Biochemist: The target is a bacterial Imm33 domain-containing immunity protein: MNNFGFVFATKMLVEGRRKVRFMYREQPDDHNDSGWRFFCGDEDQEYADNPDNIAIFDINTILEIDDSILPLLNSPFGTAFEREDENAPFEVSKDFAFDEEDD

The starting nanobody is: QVQLVESGGGLVQAGGSLRLSCAASGRTSGIDIMGWYRQAPGKQRELVAAIAKSDSTVYGDFVKGRFTISRGNAKNTVYLQMNSLSVEDTAVYYCAAFALKVSRGRIKFSSDMDYWGQGTQVTVSS

All structures and binding effects here are computed rather than measured, and may be mistaken.

What does the binder edit I107D do?

Structural biologist: Ile107, in CDR3, rests against target Phe8, Arg37 and Ile54, its backbone hydrogen-bonded to Tyr24 and Arg37. Aspartate is predicted to diminish binding sharply. No reliable pose emerges, probably because a charge suits this largely hydrophobic site poorly.

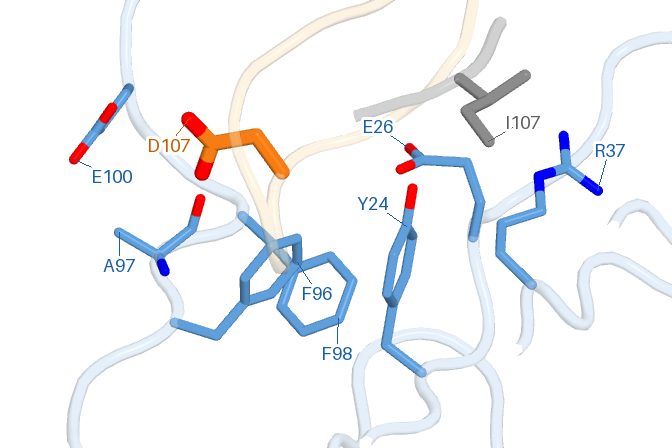
I107D overlaid on the earlier pose, old side chain gray and new orange, with target residues including Tyr24 and Arg37 blue. The close-ups each come from a single predicted structure, whose polar contacts are dashed; only those that persist from model to model count as bonds in the text.

Biochemist: What about V102L with I107L?

Structural biologist: Val102, also in CDR3, touches target Asp49 and Pro51, while Ile107 sits as before. The pair is predicted to diminish binding greatly. Without a dependable pose, contacts cannot explain why, though such conservative edits suggest that shape matters.

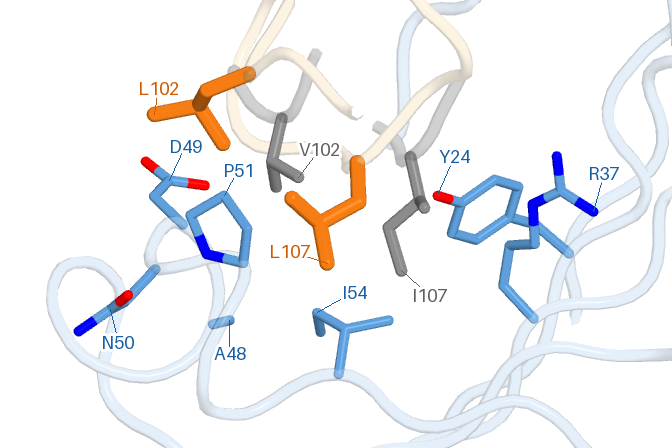
V102L and I107L overlaid on the earlier pose, near target Arg37, Pro51 and Ile54.

Biochemist: And S56Y, in CDR2?

Structural biologist: Ser56 lies along target Ala55, Ile56 and Phe57, bonding to Ile56's backbone. Tyrosine is predicted to boost binding, so this becomes the baseline for further edits. It reaches target Lys11 and Glu15 and hydrogen-bonds to the latter, plausibly helping by bridging strand and helix.

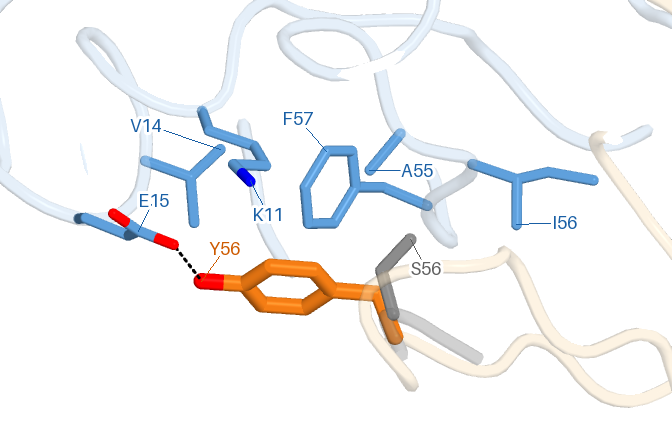
S56Y beside target Lys11, Glu15 and Phe57.

Biochemist: How do L100W and S103D fare?

Structural biologist: In CDR3, Leu100 contacts target Phe8 and Ile54, and Ser103 grazes Asp49. Predicted binding is essentially unchanged, so the baseline stays. Tryptophan adds target Pro51, aspartate finds no steady partner, and the pose shifts, perhaps trading gains for losses.

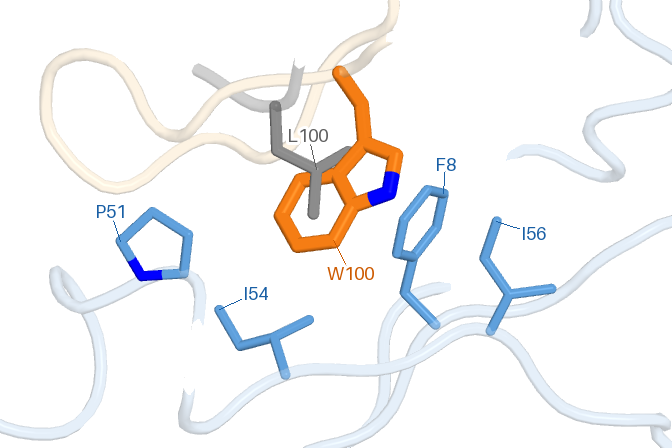
L100W among target Phe8, Pro51 and Ile54.

Biochemist: What of V102I with K108R?

Structural biologist: Val102 meets target Asp49 and Pro51, and CDR3's Lys108 leans on target Glu26. These edits are predicted to boost binding and are carried forward. Those contacts persist, and arginine forms a salt bridge with target Asp102. Either charge pairing or fuller packing could be responsible.

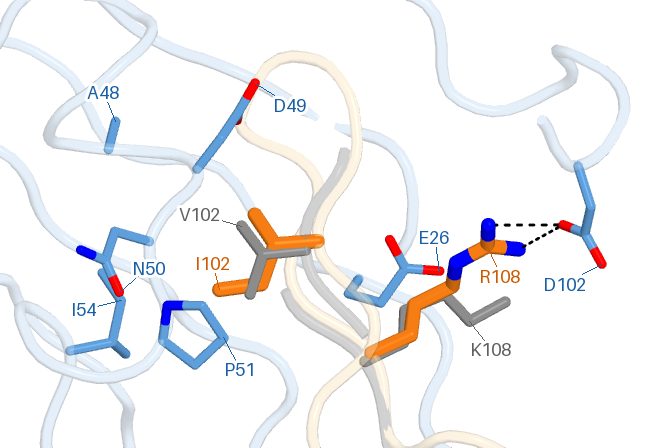
V102I and K108R with target Glu26, Pro51 and Asp102.

Biochemist: And A52M with S54Q?

Structural biologist: These CDR2 residues touch target Ala55 and Lys11, respectively. The combination is predicted to boost binding and joins the baseline. Methionine extends to target Ile56, while glutamine hydrogen-bonds to Lys11. Both may contribute.

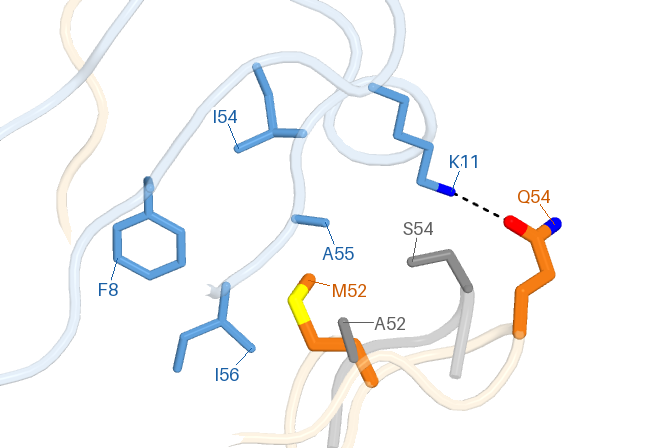
A52M and S54Q near target Lys11, Ala55 and Ile56.

Biochemist: What happens with I107W?

Structural biologist: Ile107 still nestles against target Phe8, Arg37 and Ile54. Tryptophan is predicted to diminish binding. Yet it adds target Ala9, Thr10 and Phe39, plus a bond to Ala48's backbone. Binder framework contacts rearrange too, so its bulk may disturb the overall fit.

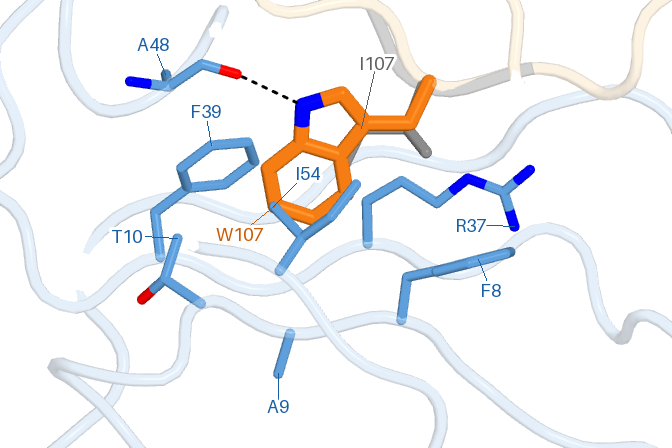
I107W among target Phe8, Arg37, Phe39 and Ala48.

Biochemist: How about I102N and R106N?

Structural biologist: Ile102 covers target Asp49, Pro51 and Ile54. CDR3's Arg106 lies against target Phe96 and Phe98 and pairs with Glu26 and Glu100. This trial is predicted to diminish binding severely. The asparagines hydrogen-bond to target Ala48 and Asp99, apparently poor compensation for the lost packing and salt bridges.

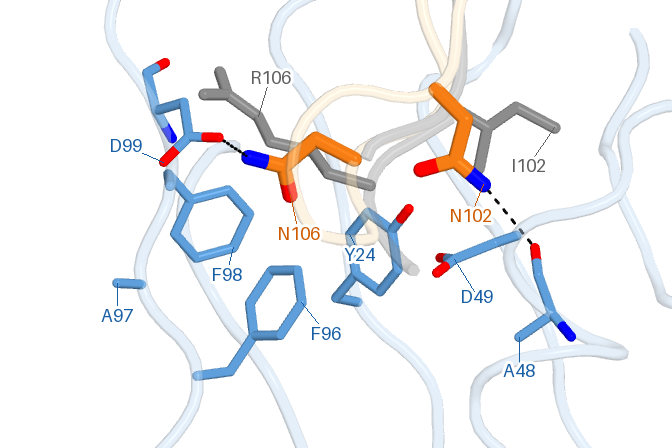
I102N and R106N near target Ala48, Phe96 and Asp99.

Biochemist: What if M52A and I102V restore the original residues?

Structural biologist: Met52 touches target Ala55 and Ile56, and Ile102 touches target Asp49, Pro51 and Ile54. Reverting is predicted to diminish binding. Alanine only brushes target Ile56 and valine loses Ile54, suggesting that reach matters at one or both positions.

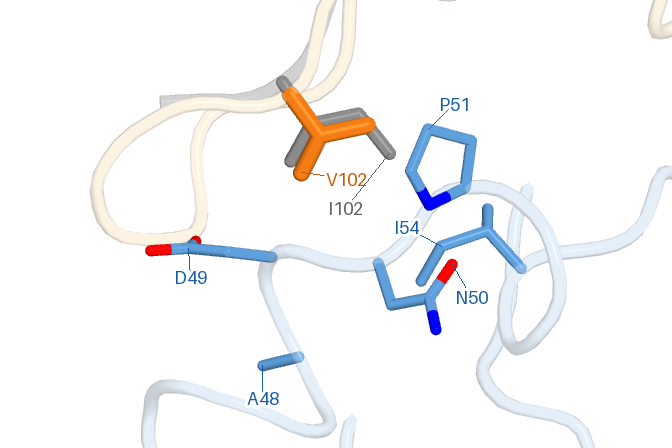
I102V beside target Asp49, Pro51 and Ile54.

Biochemist: And K53R with Y56S?

Structural biologist: CDR2's Lys53 forms a salt bridge with target Asp52, while Tyr56 spans target Lys11, Glu15, Ala55 and Phe57. Together the edits are predicted to diminish binding. Arginine hardly meets target Asp52, and serine bonds only to Ile56's backbone. Losing tyrosine probably contributes, given its earlier benefit.

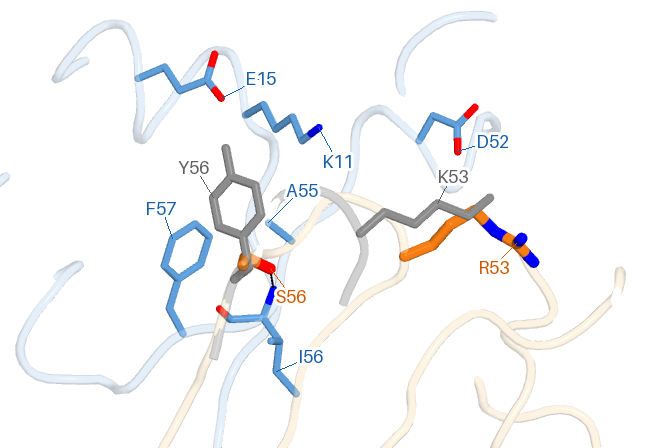
K53R and Y56S with target Glu15, Asp52 and Ile56.

Biochemist: What does M52I do alone?

Structural biologist: Met52 lies on target Ala55 and Ile56. Isoleucine is predicted to diminish binding. It keeps both partners, so local contacts do not explain this, although a branched side chain might fit less easily than flexible methionine.

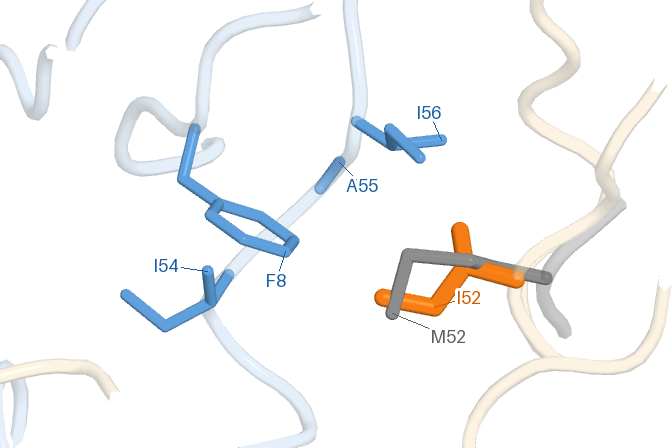
M52I against target Ala55 and Ile56.

Biochemist: What about Y56N with G105S?

Structural biologist: Tyr56 bridges the target's strand and helix, and CDR3's Gly105 makes backbone hydrogen bonds to target Tyr24 and Asp49. The pair is predicted to diminish binding steeply. Serine keeps those bonds, but asparagine misses target Lys11 and Glu15. The lost ring is a likely cause, though serine could also strain the loop.

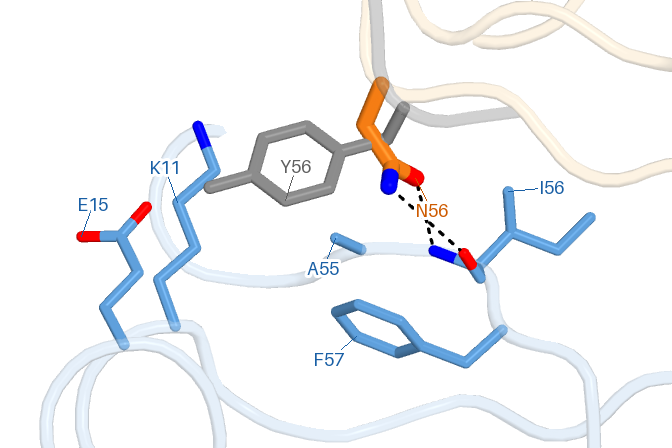
Y56N near target Glu15, Ala55 and Ile56.

Biochemist: And A50M with R106K?

Structural biologist: CDR2's Ala50 skims target Ile56, while Arg106 engages target Glu26, Glu100, Phe96 and Phe98. These edits are predicted to diminish binding greatly. Methionine gains packing against target Phe6 and Ile56, but lysine loses Phe98 and the salt bridges. Arginine's flat guanidinium group may be needed, although methionine could share the blame.

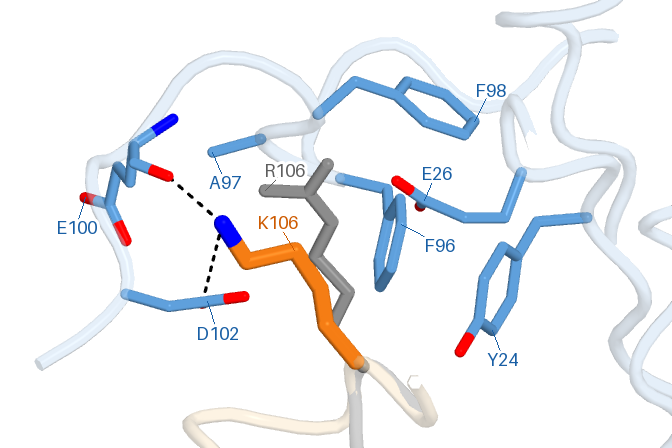
R106K among target Glu26, Phe96, Phe98 and Glu100.

Biochemist: How do Y56S and R104G fare?

Structural biologist: Tyr56 reaches target Lys11 and Glu15, and the backbone of CDR3's Arg104 bonds to target Asp49. This trial is predicted to diminish binding sharply. Those interactions disappear, and glycine may loosen the loop, compounding the loss of the ring.

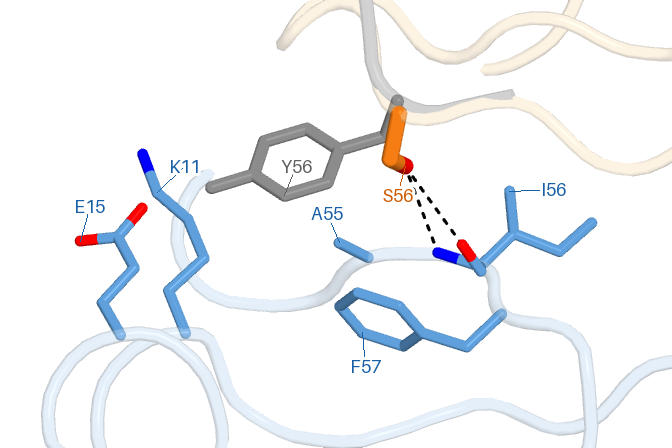
Y56S near target Lys11, Glu15 and Ile56.

Biochemist: What of Y56F with G105M?

Structural biologist: Tyr56 hydrogen-bonds to target Glu15, and Gly105 to target Tyr24 and Asp49. Binding is predicted to stay about level, and neither edit is kept. Phenylalanine loses target Glu15 but retains Lys11, Ala55 and Phe57, while methionine adds Phe22, Phe39 and Ala48. Either the ring suffices or methionine offsets a loss.

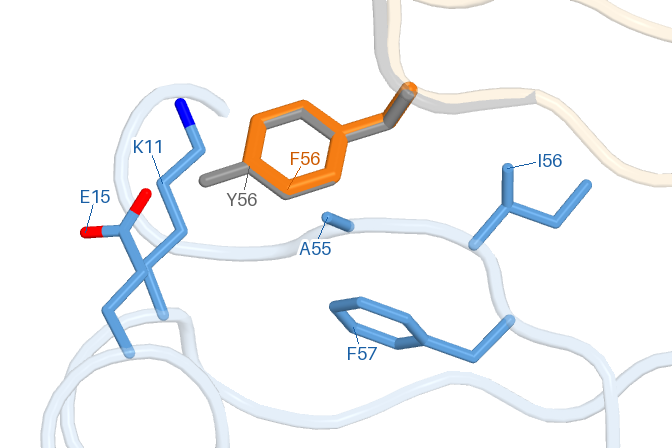
Y56F beside target Lys11, Ala55 and Phe57.

Biochemist: And R104K?

Structural biologist: Arg104 uses its backbone to hold target Asp49. Predicted binding barely changes, so the baseline stands. Lysine preserves that bond, which presumably makes the two interchangeable here.

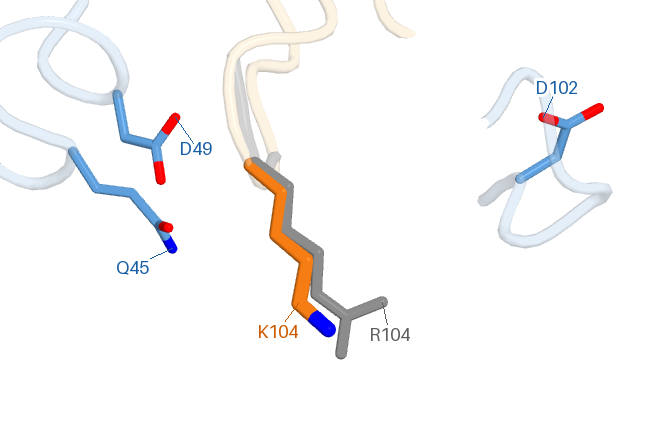
R104K near target Gln45 and Asp49.

Biochemist: What happens with Q54R and I107M?

Structural biologist: Gln54 bonds to target Lys11, and Ile107 sits against target Phe8, Arg37 and Ile54. The combination is predicted to diminish binding severely. Arginine puts positive charge beside target Lys11, while methionine keeps isoleucine's partners and adds Phe39. Repulsion, altered shape or both could be responsible.

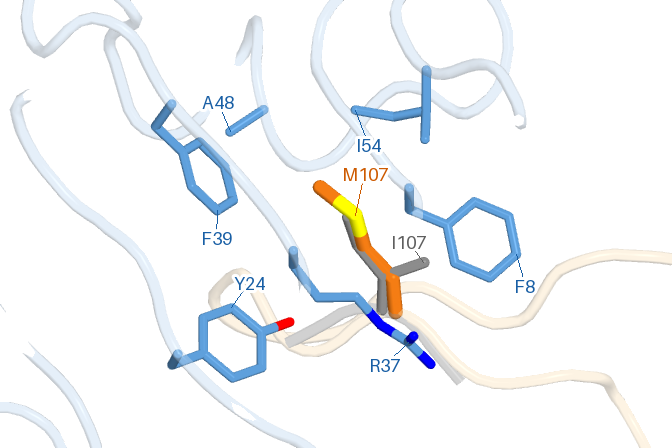
I107M among target Phe8, Arg37 and Phe39.

Biochemist: Which design comes out best?

Structural biologist: The baseline carrying A52M, S54Q, S56Y, V102I and K108R, which together are predicted to boost binding greatly over the start, with a confidently modelled interface: QVQLVESGGGLVQAGGSLRLSCAASGRTSGIDIMGWYRQAPGKQRELVAAIMKQDYTVYGDFVKGRFTISRGNAKNTVYLQMNSLSVEDTAVYYCAAFALKISRGRIRFSSDMDYWGQGTQVTVSS

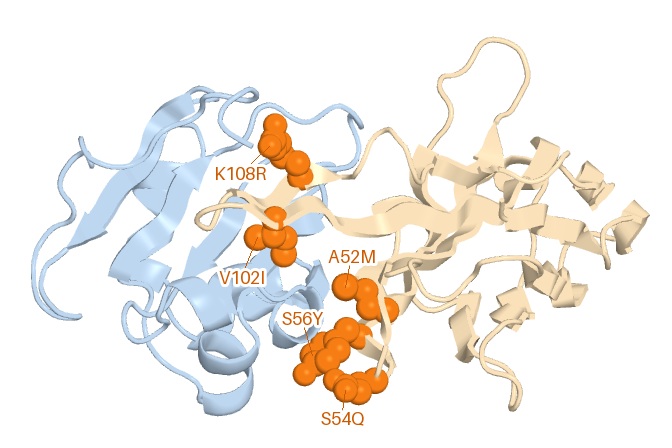
The final complex, target pale blue and binder pale orange, with side chains that differ from the start as orange spheres.

Biochemist: So what does this target want from a binder?

Structural biologist: The predictions favor a closely fitted CDR3. Binder Ile107 suits the site around target Phe8 and Ile54, and every variant replacing it fares worse, even with extra contacts. Binder Arg106 serves both acidic and aromatic partners, Ile102 supplies hydrophobic packing and Arg108 faces acidic residues, though the evidence for these comes from paired edits. Binder positions 104 and 105 contribute backbone hydrogen bonds.

In CDR2, the predictions favor an aromatic ring at 56, flexible hydrophobic methionine at 52 and, less certainly, neutral polar glutamine at 54 and a salt-bridging lysine at 53. They argue against charge or great bulk at binder position 107, small polar residues at 56 and isoleucine at 52, and more tentatively against replacing Arg106 or placing positive charge beside target Lys11.